Editing a minibinder against 30S ribosomal protein S23

The target is 30S ribosomal protein S23 from Bacteroidota.

Target sequence: MFLNLKHKSLDVYLVIRELVKETYKVNILLPVEERFNMIQQIRRAAISVKLNLAEGSTRKSEAERRRFYEISRGSEVEIDAALESAVDLNYFVIEDLNHIGVLLNRCFAMISKMIEK

Starting binder sequence: MTEFSKEFYKKLREIRKKYGVLTKEELQEYKDLLKKLVRDYIKKHGDLPDEVLDEALEIQEEGAKKYEEYKKSLQ

Predicted starting complex, target first:
């Protein structure tokens, strides 16, 4: 927002911004007992997707960019695994997760392409 | 304050009249009410606009603090 960086116009960055917001919306459905456990872990992972993508995009070294993009993608896997556990614990019906699932899949595919480049 | 949070606190007052405050029953009804109203809102309106999302997040934080307070009272 304050730094005028090229990554901010990337399609993947726009999808990540939506993913972070959708994560917060979905987390409202989790019980308050999970506030300092599952809710906290999911929010941290979502922020990590964004922060590592942003940091990778500023690096000149291809190896360093790939390393940060891999961390970003790994944080998406953490979100997916936590949501699976939430479904297993009956905190969600699968329909609650349709939109976040679309965003996760799009974001994962885009970051994977950036890693392969 | 949106109609979302007005309805939440209106129904919460009824829950508290029935079960008291900082009881197991009141806290269970608190979380069930929040979940129900969020799902109902999304079903009716298709989304949570930013103001409603912010209110729902505040309600969840308040509920989490009450839950922690309740747990301490059992020690």
């Amino acid at each position: 927002m304050f730094l005028n960086l090229k990554h901010k116009s990337l399609d993947v960055y726009l999808v990540i911004r939506e993913l972070v917001k959708e994560t917060y919306k979905v987390n409202i459905l989790l019980p308050v007992e999970e506030r300092f456990n599952m809710i906290q872990q999911i929010r941290r992972a979502a922020i990590s997707v964004k922060l590592n993508l942003a940091e990778g995009s500023t690096r000149k070294s291809e190896a360093e960019r790939r390393r940060f993009y891999e961390i970003s993608r790994g944080s998406e896997v953490e979100i997916d695994a936590a949501l699976e556990s939430a479904v297993d614990l009956n905190y969600f019906v699968i329909e609650d997760l349709n939109h976040i699932g679309v965003l996760l899949n799009r974001c994962f595919a885009m970051i994977s392409k950036m890693i392969e480049k | 304050m949106t109609e979302f949070s007005k309805e939440f606190y209106k129904k919460l007052r009824e829950i508290r009249k029935k079960y008291g405050v900082l009881t197991k029953e009141e806290l269970q009804e608190y979380k069930d009410l929040l979940k129900k109203l969020v799902r109902d809102y999304i079903k009716k309106h298709g989304d949570l606009p930013d103001e409603v999302l912010d209110e729902a997040l505040e309600i969840q934080e308040e509920g989490a603090k009450k839950y922690e307070e309740y747990k301490k009272s059992l020690q």

All structures here are computed, and the effects on binding are predictions that no experiment has tested.

1. The first round edits the starting binder, our initial parent sequence, with Leu34 to Phe, Leu48 to Val and Gln60 to Leu. Leu34 rests on target Ile28 and Leu48 on target Lys25, while Gln60 hydrogen-bonds to the target's Arg43 and its backbone at Asn27, Ile28 and Leu30. The variant is about level by the score, so the parent sequence stays. Phe34 and Val48 keep the old contacts, and Leu60 lies against target Val32 and Ile39. Nonpolar packing may make up for the lost hydrogen bonds.

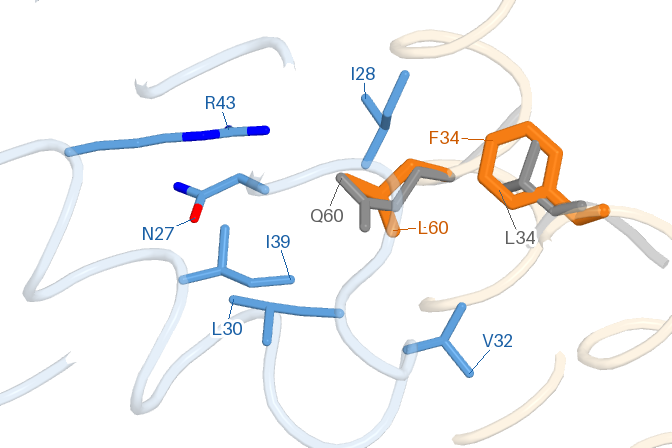
Gln60 to Leu and Leu34 to Phe, with old side chains gray, new ones orange, and target residues including Ile28, Val32 and Ile39 blue. Here and below, any dashes link polar atoms that lie close in one sampled model; the text follows the consensus of the predictions, so the two can differ.

2. Arg39 to Asn replaces a residue in the binder's second helix that forms a salt bridge with target Asp96. The variant is predicted to bind more weakly. Asn39 only grazes target Leu29, and binder Lys31 and Lys35 lose their links to target Glu33 and Tyr91, respectively. A short, neutral amide probably cannot stand in for arginine's reach and charge.

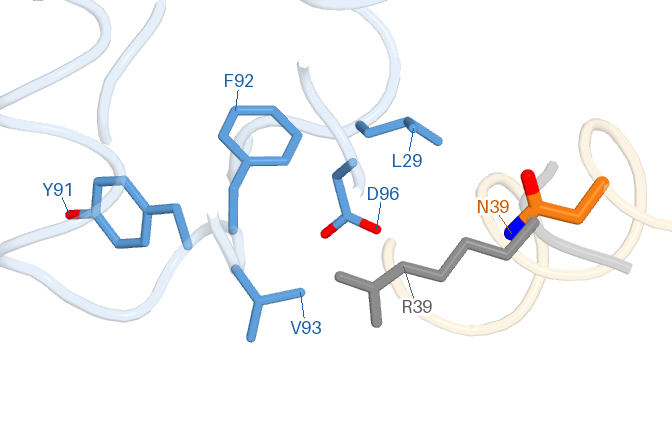
Arg39 to Asn, with target Leu29, Tyr91 and Asp96.

3. This round combines Leu34 to Ile, Gln60 to Val and Tyr67 to His. Leu34 touches target Ile28, Gln60 bonds to the target backbone, and Tyr67 leans on target Glu33. The result is far inferior by the score. No reliable bound arrangement emerges, so there are no contacts to explain the loss.

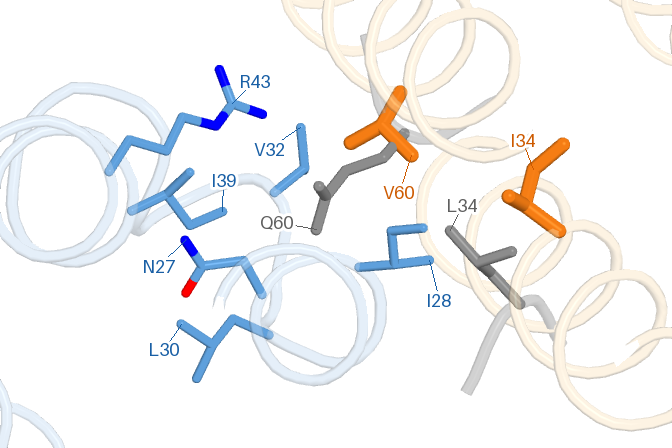
Gln60 to Val and Leu34 to Ile, with target Asn27, Ile28, Leu30 and Arg43.

4. Leu34 to Val shortens a second-helix side chain that sits against target Ile28. Predicted binding is weaker. Valine hardly reaches Ile28, which suggests that this position needs enough length to close the gap.

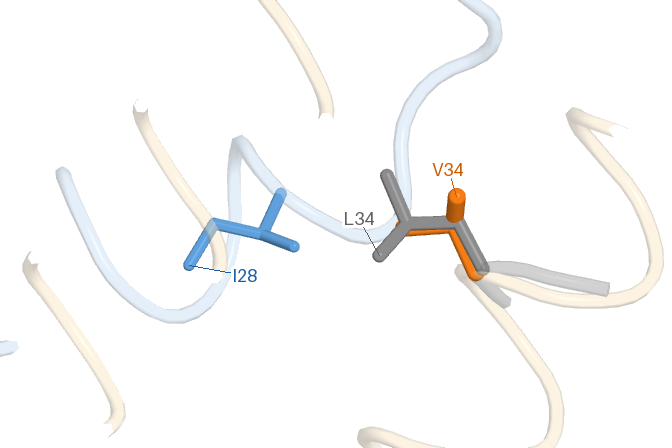
Leu34 to Val beside target Ile28.

5. Leu53 to Lys alters the binder's third helix where it meets target Lys25 and Ile28. By the score, the variant is far inferior, and it cannot be placed on the target with confidence. One plausible reason is that a positive charge is poorly tolerated beside a target lysine and a nonpolar side chain.

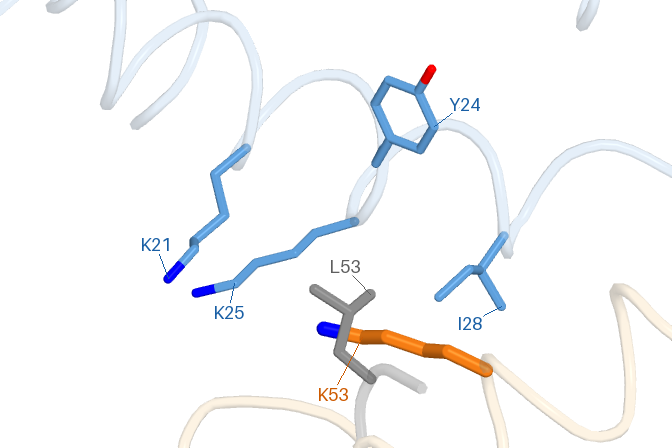
Leu53 to Lys, laid onto the parent sequence's pose, with target Lys21, Tyr24, Lys25 and Ile28.

6. Gln28 to Glu, Lys31 to Gln and Val38 to Ile all fall in the second helix. Binder Gln28 has no lasting target contact, Lys31 pairs with target Glu33, and Val38 touches target Ile28 and Leu29. The variant is predicted to bind more tightly and becomes the parent sequence, carrying all three edits forward. Gln31 hydrogen-bonds to the backbone of target Leu30 and rests on target Pro31, Ile38 keeps valine's partners, and Glu28 remains unengaged. The backbone bond or fuller packing may be responsible, but this round cannot separate them.

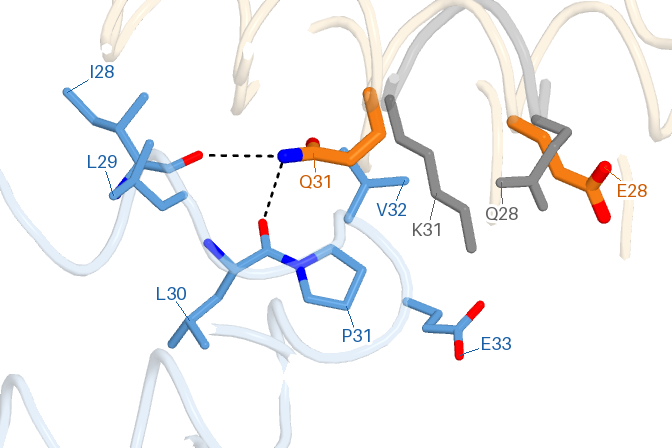
Lys31 to Gln and Gln28 to Glu, with target Leu30, Pro31 and Glu33.

7. Pro49 to Ser changes a residue with no stable target contact, in the loop between the binder's second and third helices. The design is superior by the score, and Ser49 joins the parent sequence. Serine makes no stable contact either, so direct interactions do not explain the gain. Removing proline's backbone restriction may let the loop settle differently.

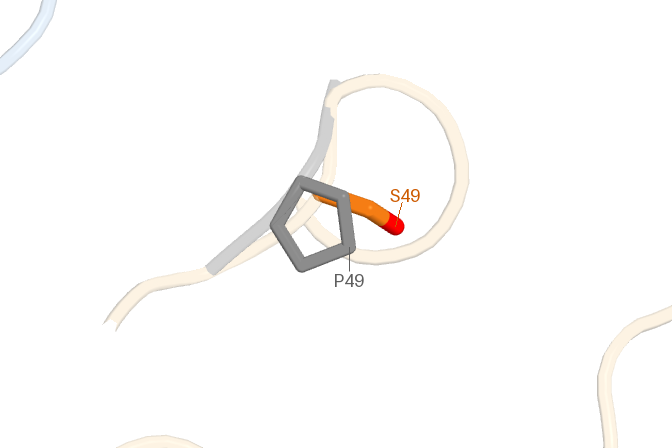
Pro49 to Ser, with no target residue near enough to be drawn.

8. The edits are Gln31 to Phe, Lys35 to Val and Gly63 to Leu. In the current parent sequence, Gln31 bonds to the target backbone at Leu30 and Val32, Lys35 touches target Leu29 and bonds to the backbone of target Tyr91, and Gly63 skims target Val32. The variant is inferior by the score. Phe31 covers target Leu29 through Pro31, Val35 keeps the Leu29 contact, and Leu63 adds little. Positions 31 and 35 lose their backbone bonds and binder Gln60 loses some of its own, which probably outweighs the added packing.

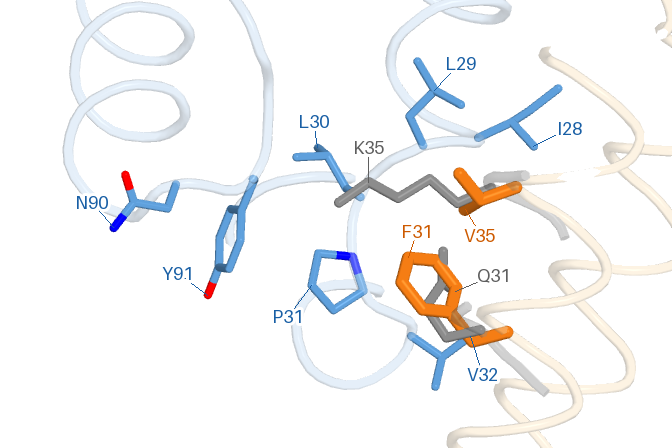
Gln31 to Phe and Lys35 to Val, with target Leu29, Leu30, Pro31 and Tyr91.

9. Leu53 to Tyr, Glu61 to Gln and Ala64 to Gln change the third helix. Leu53 now lies against target Lys21 and Lys25, Glu61 forms salt bridges with target Arg35 and Arg43, and Ala64 touches Arg35. Binding is predicted to be much weaker. The binder shifts, with Tyr53 on target Tyr24, Lys25 and Ile28, Gln64 on target Val32, and Gln61 disengaged. Lost charge pairing and added bulk could both contribute, and the second helix also gives up packing.

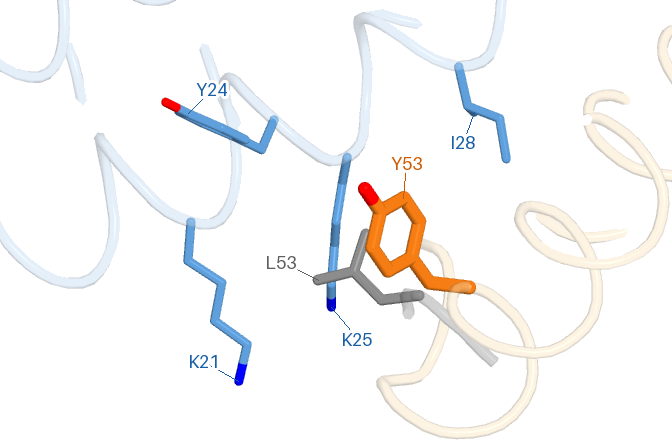
Leu53 to Tyr, with target Lys21, Tyr24, Lys25 and Ile28.

10. This round makes Asp47 to Arg, Leu53 to Met and Leu57 to Tyr. Loop residue Asp47 pairs with target Lys25 but sits near the like-charged target Glu22, Leu53 meets target Lys21 and Lys25, and Leu57 meets target Tyr24 and Ile28. The combination is far inferior by the score. Arg47 finds no steady partner, Met53 touches target Tyr24 and Lys25, and Tyr57 merely brushes target Ile28 and Arg43. Losing the salt bridge and Leu57's packing is a likely cause.

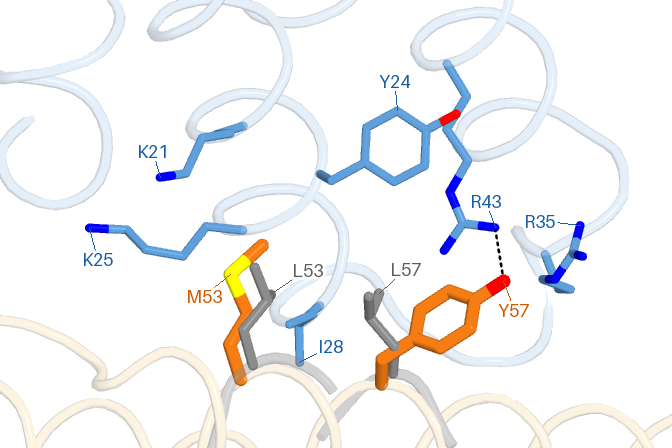
Leu53 to Met and Leu57 to Tyr, with target Tyr24, Lys25, Ile28 and Arg43.

11. Glu61 to Asp shortens the acid that pairs with target Arg35 and Arg43. Predicted binding is essentially unchanged, and the parent sequence keeps Glu61. Asp61 retains only the bridge to Arg35, so that pairing may be sufficient here.

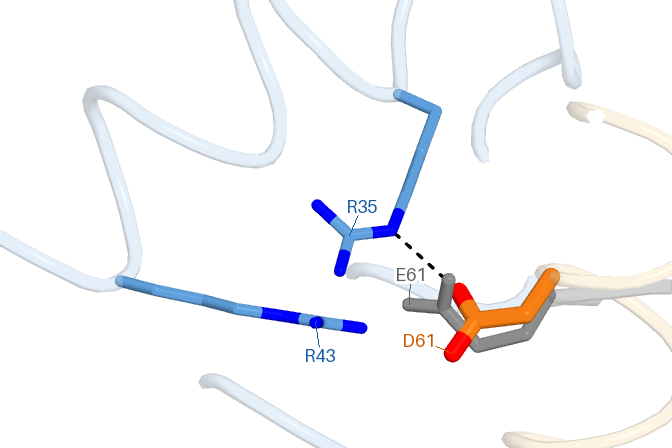
Glu61 to Asp, with target Arg35 and Arg43.

12. Leu53 to Trp enlarges the side chain lying against target Lys21 and Lys25. The variant is predicted to bind much more weakly. Trp53 contacts target Lys25 and Ile28, while binder Leu48 and Leu34 lose their packing on those same residues. The large ring seems to fit only at its neighbors' expense.

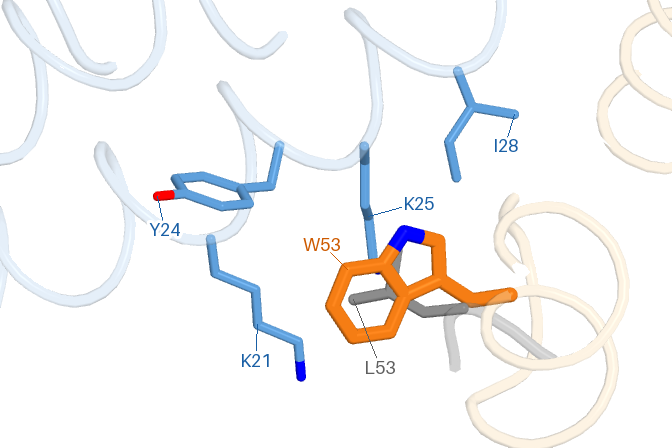
Leu53 to Trp, with target Lys21, Tyr24, Lys25 and Ile28.

13. Gln31 to Glu, Leu57 to Ser and Ala64 to Lys come together. Gln31 bonds to the target's loop backbone, Leu57 rests on target Tyr24 and Ile28, and Ala64 adjoins target Arg35. By the score the result is far inferior, and its position on the target is uncertain. Chemistry suggests several possible costs: an acid near target Glu33, a lost nonpolar contact, and a positive charge beside Arg35.

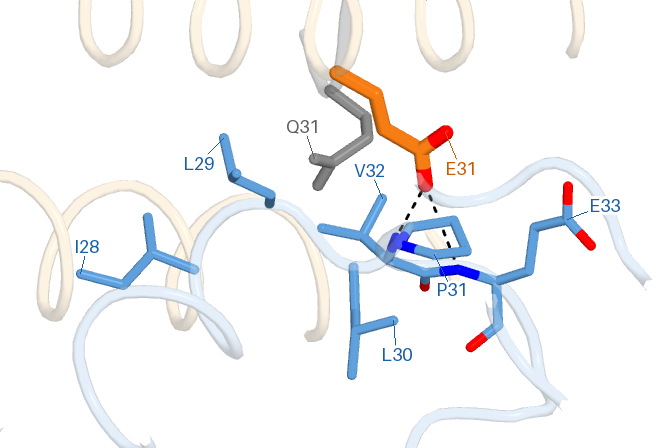
Gln31 to Glu, with target Leu30, Pro31, Val32 and Glu33.

14. Here the edits are Lys35 to Met, Arg39 to Lys and Leu57 to Asp. Lys35 contacts target Leu29 and Tyr91, Arg39 pairs with target Asp96, and Leu57 covers target Tyr24 and Ile28. Much weaker binding is predicted. Met35 keeps only the Leu29 contact, Lys39 preserves the salt bridge, and Asp57 still touches Ile28 while pairing with target Arg35 and Arg43. The binder shifts, however, and its Leu34 and Ala56 leave Ile28. The new salt bridges apparently do not repay the lost contacts.

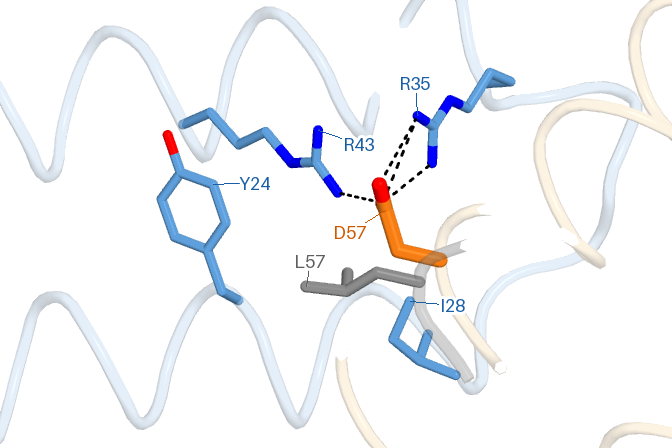
Leu57 to Asp, with target Tyr24, Ile28, Arg35 and Arg43.

15. Gln31 to Leu replaces the amide that bonds to the backbone of target Leu30 and Val32 and rests on target Pro31. This single edit is far inferior by the score. Leu31 keeps the Pro31 contact without the hydrogen bonds, and binder Glu61 loses its bridge to target Arg43. Since leucine is similar in size, glutamine's polar end is probably what matters.

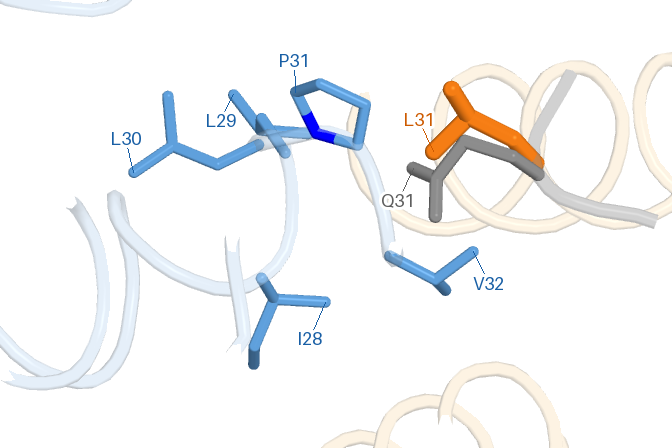
Gln31 to Leu, with target Leu30, Pro31 and Val32.

16. This round tries Val21 to Ser, Gln31 to Lys and Lys71 to Glu. Of these binder residues, only Gln31 steadily contacts the target, at Leu30 through Val32. The variant is predicted to bind far more weakly. Lys31 trades the backbone bonds for its original salt bridge with target Glu33, and binder Glu28 now lies close to that same acid. The trade and the repulsion may both cost, though the other edits cannot be excluded.

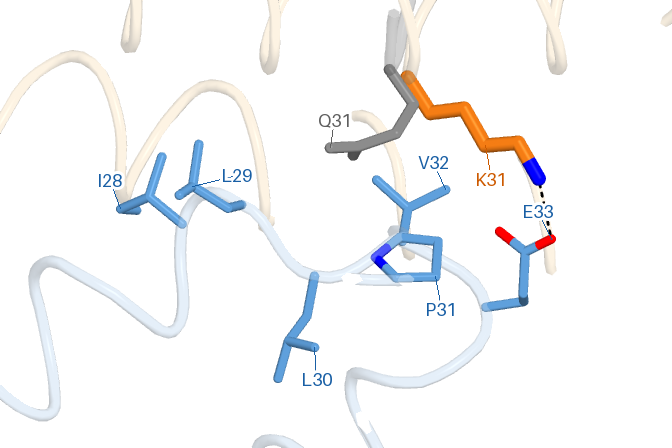
Gln31 to Lys, with target Leu30, Pro31, Val32 and Glu33.

17. Ala64 to Met lengthens a small third-helix residue that touches target Arg35. It proves far inferior by the score. Met64 reaches target Val32 and Ile39 as well, but binder Leu57 leaves target Tyr24, Gln60 loses its bond to target Leu30, and Glu61 no longer lies against Arg35. The extra bulk probably props the helix away from the surface.

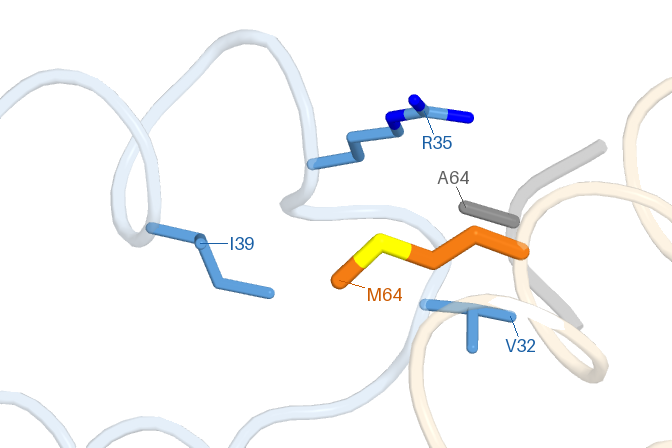
Ala64 to Met, with target Val32, Arg35 and Ile39.

18. Lys35 to Val, Arg39 to Ala and Gln60 to Trp are combined. Lys35 bonds to the backbone of target Tyr91, Arg39 pairs with target Asp96, and Gln60 bonds to the target backbone around Ile28. Predicted binding is far weaker, and no dependable complex is obtained. Removing so many polar links while adding a bulky ring may be too disruptive.

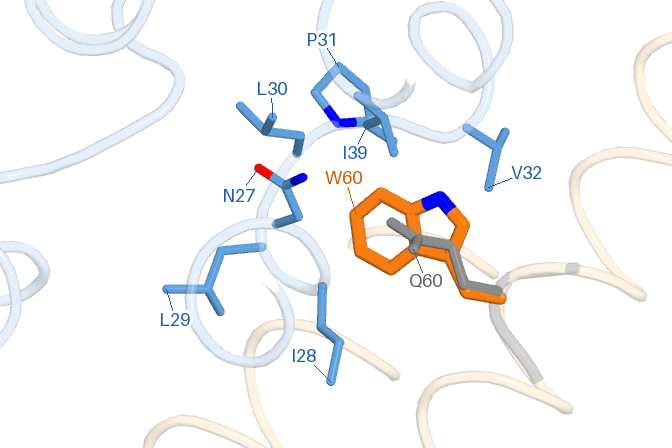
Gln60 to Trp, laid onto the parent sequence's pose, with target Asn27, Ile28, Leu30 and Ile39.

The best design overall comes from round 7 and carries Gln28 to Glu, Lys31 to Gln, Val38 to Ile and Pro49 to Ser. It is far superior to the start by the score, and its interface is modeled with confidence.

Final binder sequence: MTEFSKEFYKKLREIRKKYGVLTKEELEEYQDLLKKLIRDYIKKHGDLSDEVLDEALEIQEEGAKKYEEYKKSLQ

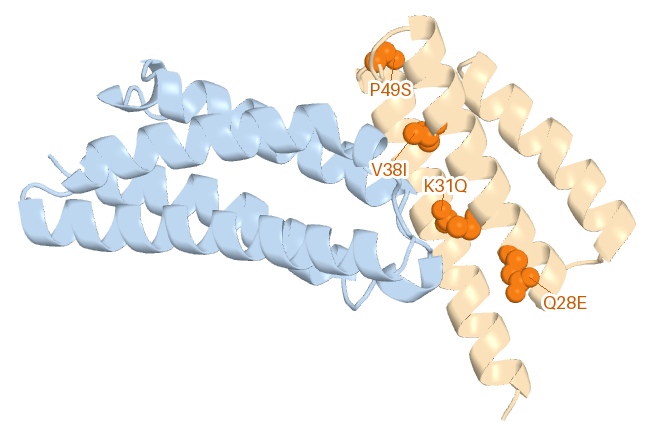
The whole final complex, with the target pale blue, the binder pale orange, and side chains that differ from the start as orange spheres.

The predictions favor a binder that surrounds target Ile28 and nearby Tyr24 and Leu29 with aliphatic side chains, here Leu34, Ile38, Ala56 and Leu57. Binder position 34 appears to need more reach than valine offers. Position 53 favors leucine against target Lys21 and Lys25, and position 64 favors a small residue such as alanine. In the binder's loop, serine is preferred to proline at position 49.

Around this core, the predictions favor Gln31 and Gln60 hydrogen-bonding to the target backbone, although Leu60 is tolerated in one combination. They also favor complementary charges: Arg39 opposite target Asp96, and either acid at position 61 opposite target Arg35. The changes to avoid are lysine or a large ring at position 53, polar replacements for Leu57 (tested only in combination), bulk at position 64, and loss of the amide at position 31. New contacts tend not to improve predicted binding when they displace the existing packing or backbone bonds.